# Nanobody substitutions against an S-adenosylmethionine decarboxylase proenzyme

The surface this nanobody covers consists mainly of a helix, the loop after it and an adjoining strand, with charged and nonpolar side chains close together. It belongs to the S-adenosylmethionine decarboxylase proenzyme of Candidatus Hadarchaeia. All structures and effects on binding described here are computed predictions, not measurements.

Target sequence: MFVMGIHVIAEFFGVEAGRISRVDTVQEILERVVLESGLHPVDSAFHQFEPHGVSGFFLLRESHLSVHTWPEHRYVALDIFSCGSEEPAFKALDLLIKGLQPKSVKKHVIWRGPLEKD

Starting nanobody: QVQLQESGGGLVQPGGSLRLSCAASGSTSSPTLMGWYRQPPGKQREWVATINVDLDPGYADSVKGRFAISRDNAKNTVYLQMNDLKPEDTAVYYCNAYYRGEESWGQGTQVTVSS

Numbering is sequential along each chain and follows no antibody scheme. Each mutant is compared with the template, the best design so far, from which it is made.

## CDR3 and the target's helix and strand

The first mutant carries Y98N in the nanobody's CDR3. The starting design has no reliable placement on the target, so Y98 has no assignable partners. The substitution is predicted to be neutral. Placement remains uncertain, and the starting design stays as the template.

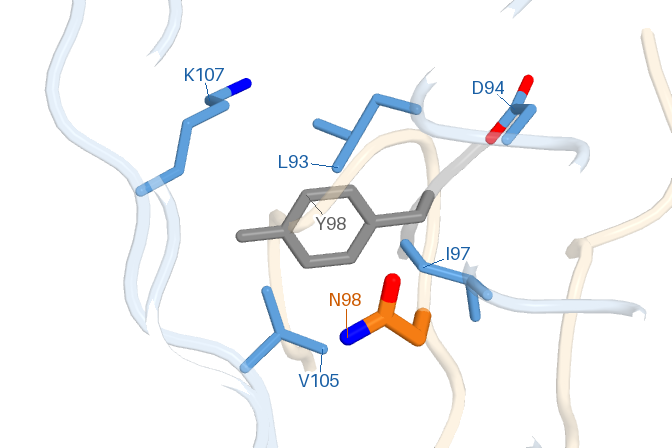
Y98N near target L93, D94, I97, V105 and K107, with the old side chain gray, the new one orange and target residues blue. Throughout, dashed lines are the polar contacts of just the one model drawn; a bond that most other predictions lack is treated as absent in the text.

G101A changes another CDR3 residue whose partners cannot yet be assigned. It is predicted to be strongly beneficial, and this mutant becomes the template. The nanobody now adopts a defined position, with A101 resting against target L93 and D94 and its backbone hydrogen-bonding to target D94 and K107. Alanine probably restricts the flexible loop while adding a little nonpolar surface.

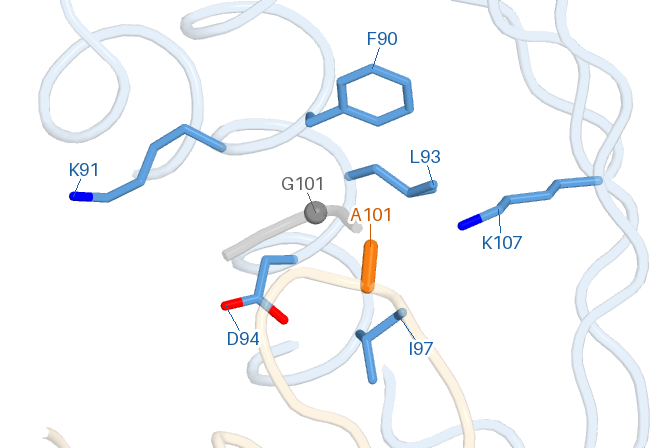
G101A with target F90, K91, L93, D94, I97 and K107.

In this template, nanobody Y98 lies against target I97 and V105 and hydrogen-bonds to the V105 backbone. Y98L is predicted to be strongly deleterious. The complex is no longer reliably modelled, which suggests that leucine cannot cover this nonpolar patch as a broad aromatic ring does.

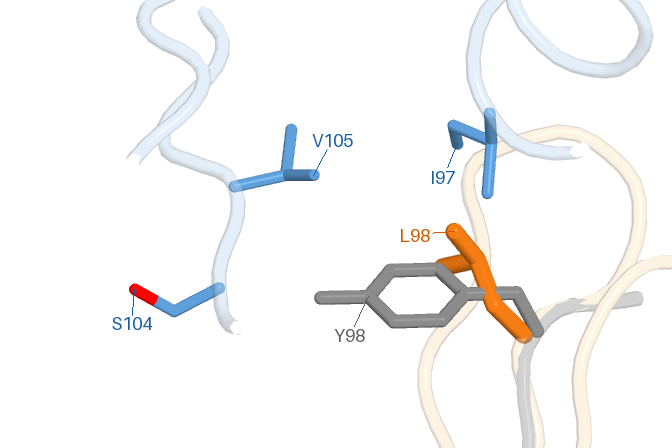
Y98L laid onto the template's pose, with target I97, S104 and V105.

## The CDR loops along the helix

One mutant combines L33M, D54Q and E102K. Nanobody L33 touches target I97 and Q101, D54 lies against target K98 in a salt bridge, and E102 pairs with target K107. Together the substitutions are predicted to be strongly deleterious, leaving no dependable placement. Removing acidic partners from the target's lysines is a plausible cause, although the individual effects cannot be separated.

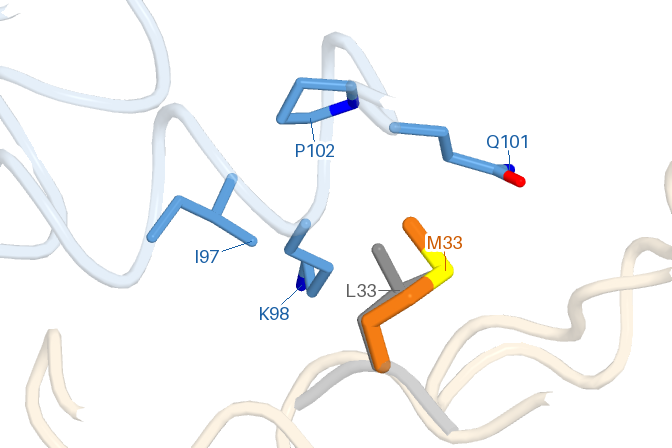
L33M laid onto the template's pose, with target I97, K98, Q101 and P102.

T32S alters a CDR1 threonine that touches target D94 and hydrogen-bonds to it. The predicted effect is strongly deleterious, and new contacts cannot be assigned. Serine keeps the hydroxyl but lacks the methyl group, so the branched shape may matter more here than the ability to hydrogen-bond.

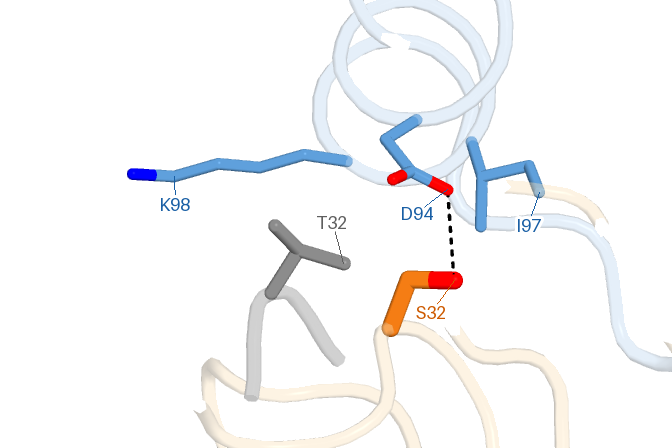
T32S with target D94, I97 and K98.

T32V, G58D and Y98W come together in the next mutant. Nanobody T32 contacts target D94, G58 only grazes target Q101, and Y98 covers target I97 and V105. The combination is predicted to be beneficial, and all three substitutions enter the template.

V32 now sits against target D94 and I97, and W98 covers target I97 and V105, neither keeping its predecessor's hydrogen bond. D58 forms salt bridges with target R19 and K103. Elsewhere, nanobody A101 exchanges target L93 for F90, while nanobody D56 loses its salt bridge to target R19 and a hydrogen bond to target Q101. Added nonpolar contact and charge pairing may outweigh these losses, but this mutant alone cannot apportion the credit.

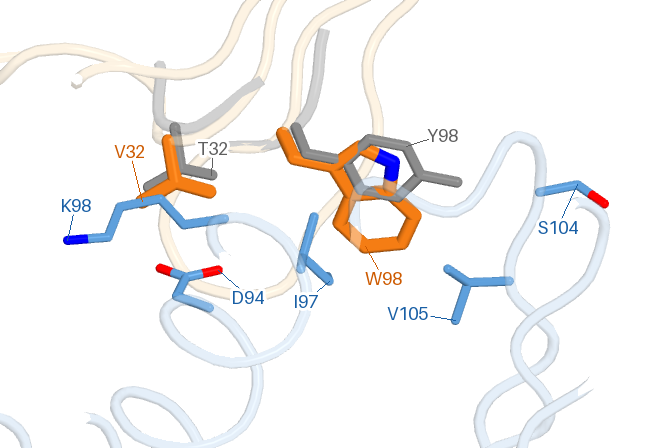
Y98W and T32V with target D94, I97, K98, S104 and V105.

## CDR2 near target R19 and Q101

D56E lengthens a CDR2 residue whose backbone hydrogen-bonds to target Q101. The change is predicted to be neutral and is not kept. E56 makes the same bond, which presumably depends little on side-chain length.

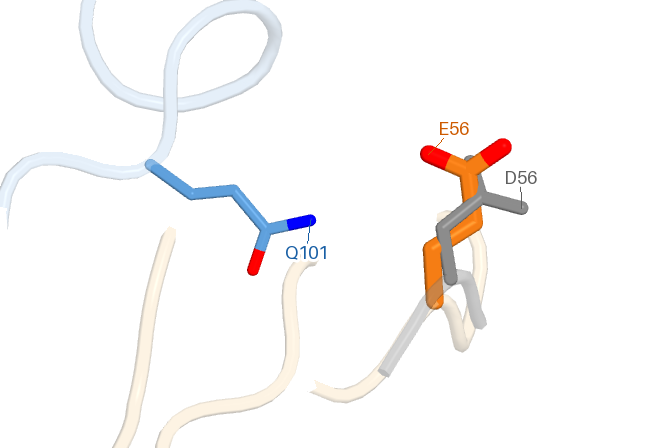
D56E with target Q101.

Nanobody D58 pairs with target R19 and K103. Its replacement in D58T is predicted to be deleterious. Threonine only brushes target E16, R19, Q101 and K103, and nanobody D56 recovers its earlier links to R19 and Q101. That recovery apparently does not make up for losing a carboxylate between basic side chains.

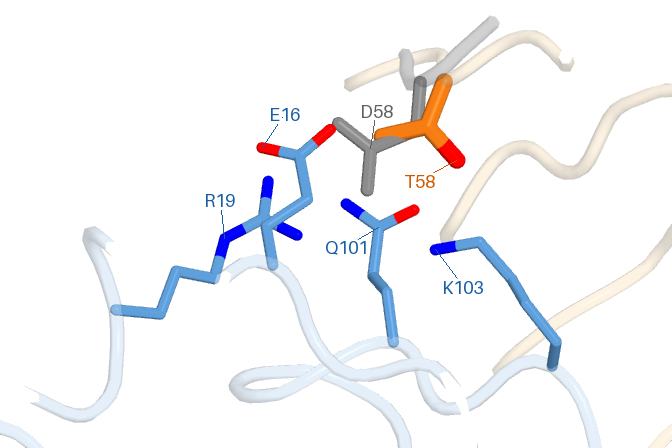
D58T with target E16, R19, Q101 and K103.

## The CDR3 tip and the base of CDR2

A101S adds a hydroxyl to the nanobody residue that touches target F90 and bonds through its backbone to target D94 and K107. The prediction is neutral, so alanine stays. Serine preserves those contacts and adds hydrogen bonds to D94 and the F90 backbone. These may only repay the cost of taking the hydroxyl out of water.

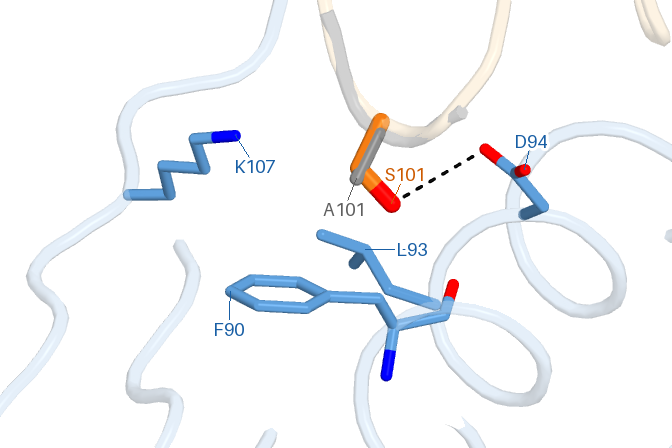
A101S with target F90, L93, D94 and K107.

I51T changes a CDR2 residue in marginal contact with target Q101. It is predicted to be strongly deleterious, and the nanobody loses its defined position. The contacts do not explain this, though isoleucine may support the loop from within the nanobody's fold.

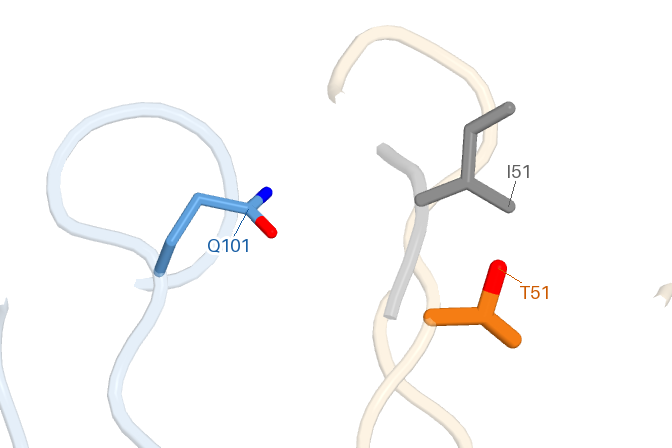
I51T with target Q101.

Back in CDR3, A101R replaces the alanine beside target F90, D94 and K107. A strongly deleterious effect is predicted, with no trustworthy arrangement of the complex. Arginine may be too long for this site, and its charge would lie near target K107.

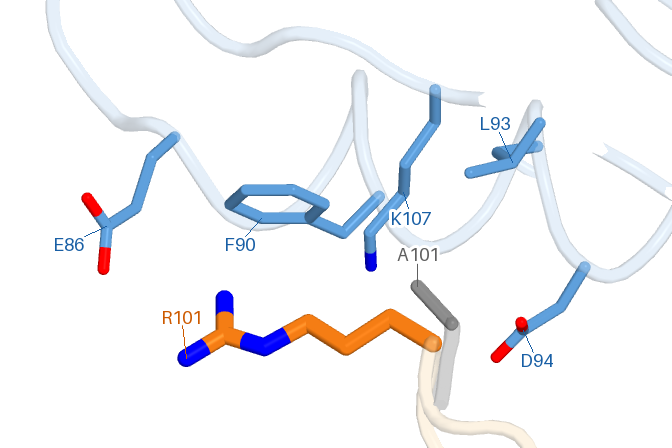
A101R with target E86, F90, L93, D94 and K107.

A101L exchanges the same alanine, with the same partners, for a larger nonpolar residue. This mutant is predicted to be deleterious. Leucine touches target F90 and L93 and retains the backbone bonds, but nanobody E102 loses its salt bridge to target K107. The extra bulk probably shifts the loop.

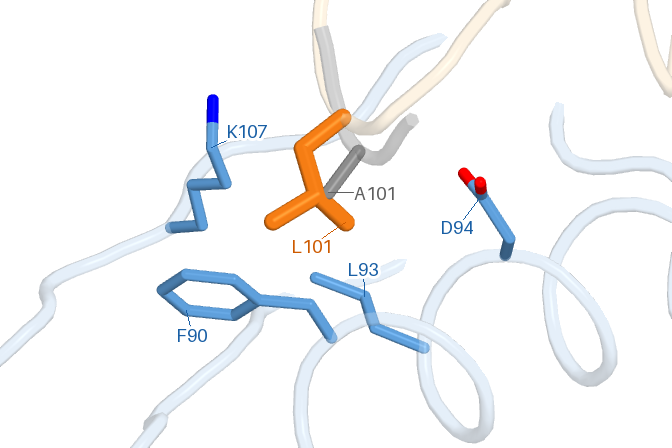
A101L with target F90, L93, D94 and K107.

## The helix end and the following loop

T50V swaps a hydroxyl for a methyl on a CDR2 residue that scarcely reaches target Q101. The substitution is predicted to be beneficial and is carried forward. V50 lies against target K103, as does nanobody D58, and nanobody N52 and D58 gain hydrogen bonds to target Q101. Valine likely suits the hydrocarbon stem of the lysine, letting its neighbours settle closer.

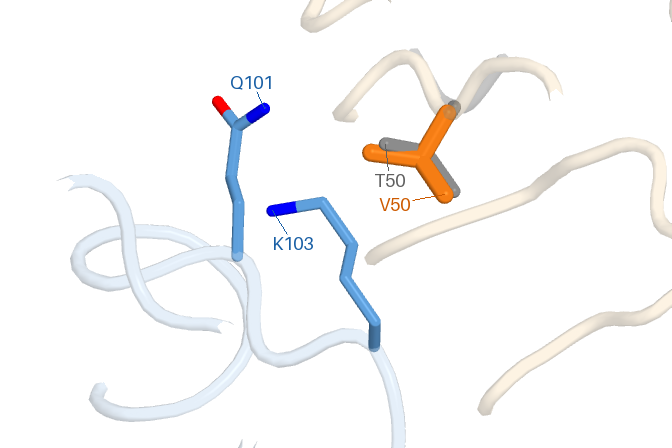
T50V with target Q101 and K103.

In CDR1, L33 rests against target I97 and Q101. L33N is predicted to be strongly deleterious. Asparagine still touches I97 and hydrogen-bonds to its backbone, but nanobody Y37 and V50 no longer press against target K103, and nanobody N52 loses its bond to target Q101. Leucine's nonpolar bulk seems to help seat the surrounding interface.

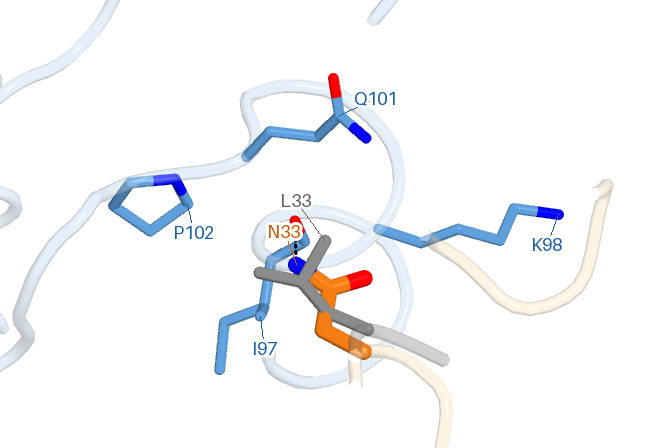
L33N with target I97, K98, Q101 and P102.

P57N replaces a CDR2 proline at the fringe of target R19 and Q101. It is predicted to be neutral, and the template keeps proline. Asparagine is equally peripheral, which probably explains the tolerance.

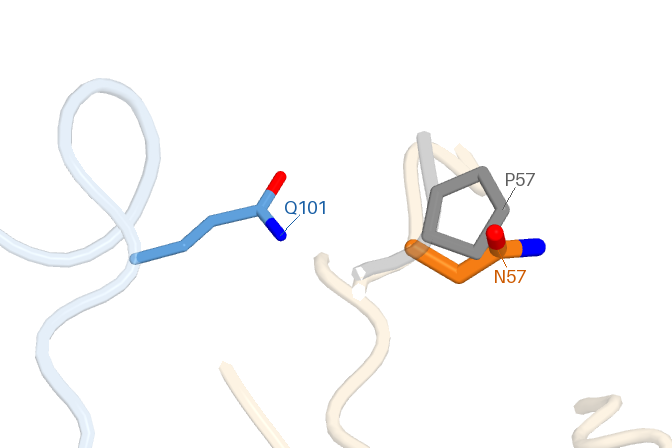
P57N with target Q101.

## Across the binding face

V50T, N52F and W98Y are made together. Nanobody V50 touches target K103, N52 contacts and hydrogen-bonds to target K98 and Q101, and W98 covers target I97 and V105. The set is predicted to be strongly deleterious and yields no reliable complex. Two substitutions undo parts of earlier gains, and phenylalanine cannot make asparagine's side-chain hydrogen bonds, so any of them may contribute.

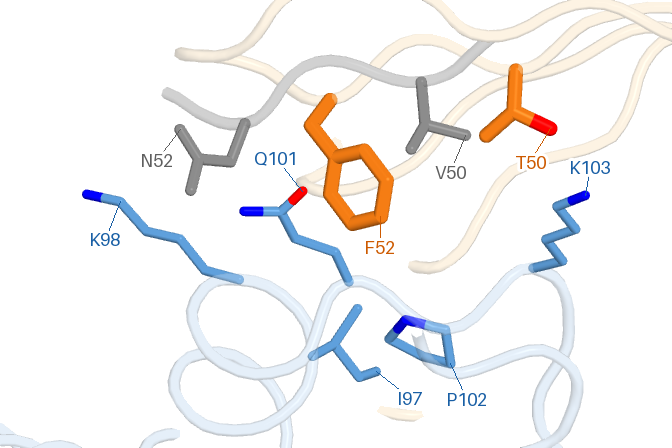
N52F and V50T with target I97, K98, Q101, P102 and K103.

Another mutant joins L33N, D56N and A101L. In the current template, L33 touches target I97 and Q101, D56 pairs with target R19 and bonds through its backbone to Q101, and A101 meets target F90, D94 and K107. The predicted outcome is strongly deleterious, with no assignable contacts. L33N and A101L are each unfavourable alone, so the effect of removing the D56 charge remains unknown.

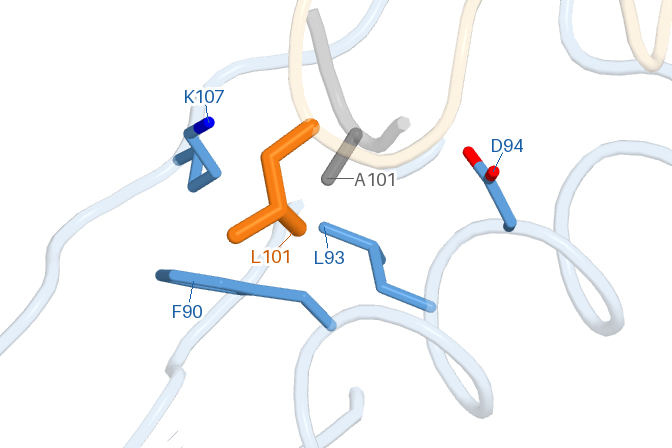
A101L laid onto the template's pose, with target F90, L93, D94 and K107.

Y99N removes a CDR3 ring that only skims target D94. The substitution is predicted to be neutral and is not adopted. Asparagine makes similarly faint contact, suggesting that this ring contributes little to the interface.

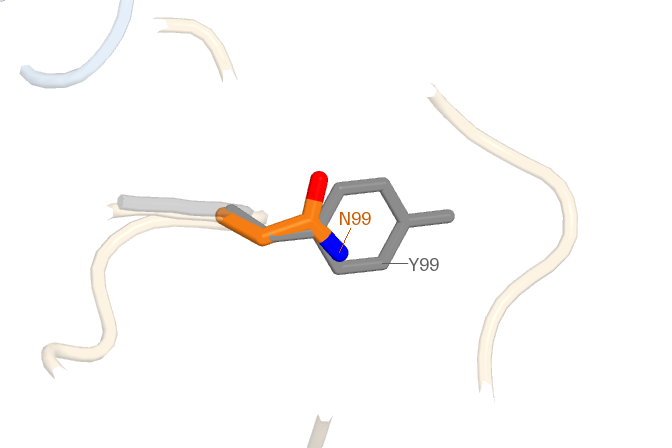
Y99N, with no target residue close enough to be drawn.

## The whole interface

The best design overall carries T32V, T50V, G58D, Y98W and G101A. It is predicted to bind far better than the starting nanobody, and its interface is modelled with confidence.

Final nanobody: QVQLQESGGGLVQPGGSLRLSCAASGSTSSPVLMGWYRQPPGKQREWVAVINVDLDPDYADSVKGRFAISRDNAKNTVYLQMNDLKPEDTAVYYCNAWYRAEESWGQGTQVTVSS

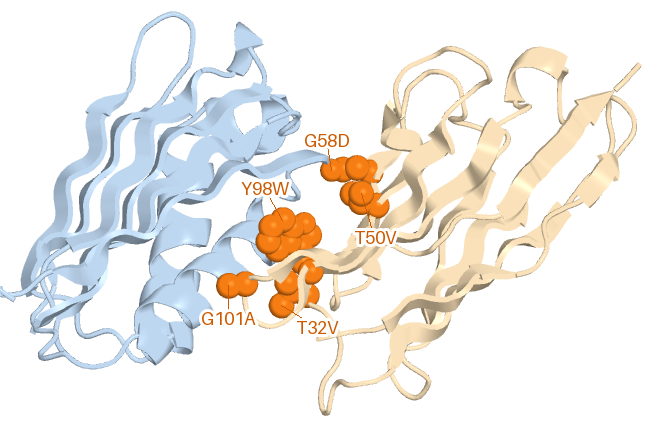
The final complex, with the target pale blue, the nanobody pale orange and side chains that differ from the start as orange spheres.

The predictions favor nonpolar cover for target I97 and V105, supplied by a branched residue at nanobody position 32, leucine at 33 and a large aromatic ring at 98. The stem of target K103 suits valine at nanobody position 50, alongside framework Y37 and W47. Nanobody position 101 does best with alanine or serine, small enough to sit by target F90 while the backbone bonds to target D94 and K107.

Around this centre, the favored design sets acidic residues against the target's basic ones: D58 against R19 and K103, D56 against R19, D54 against K98, and E102 against K107. Of these, only D58 has its charge tested in isolation. Nanobody N52 adds hydrogen bonds at the end of the target's helix.

In the nanobody, the predictions argue against glycine or bulky residues at 101, serine at 32, leucine at 98, loss of the charge at 58, and polar replacements at 33, 50 or 51. An added hydrogen bond is not in itself a predicted gain, especially where it comes at the expense of nonpolar fit.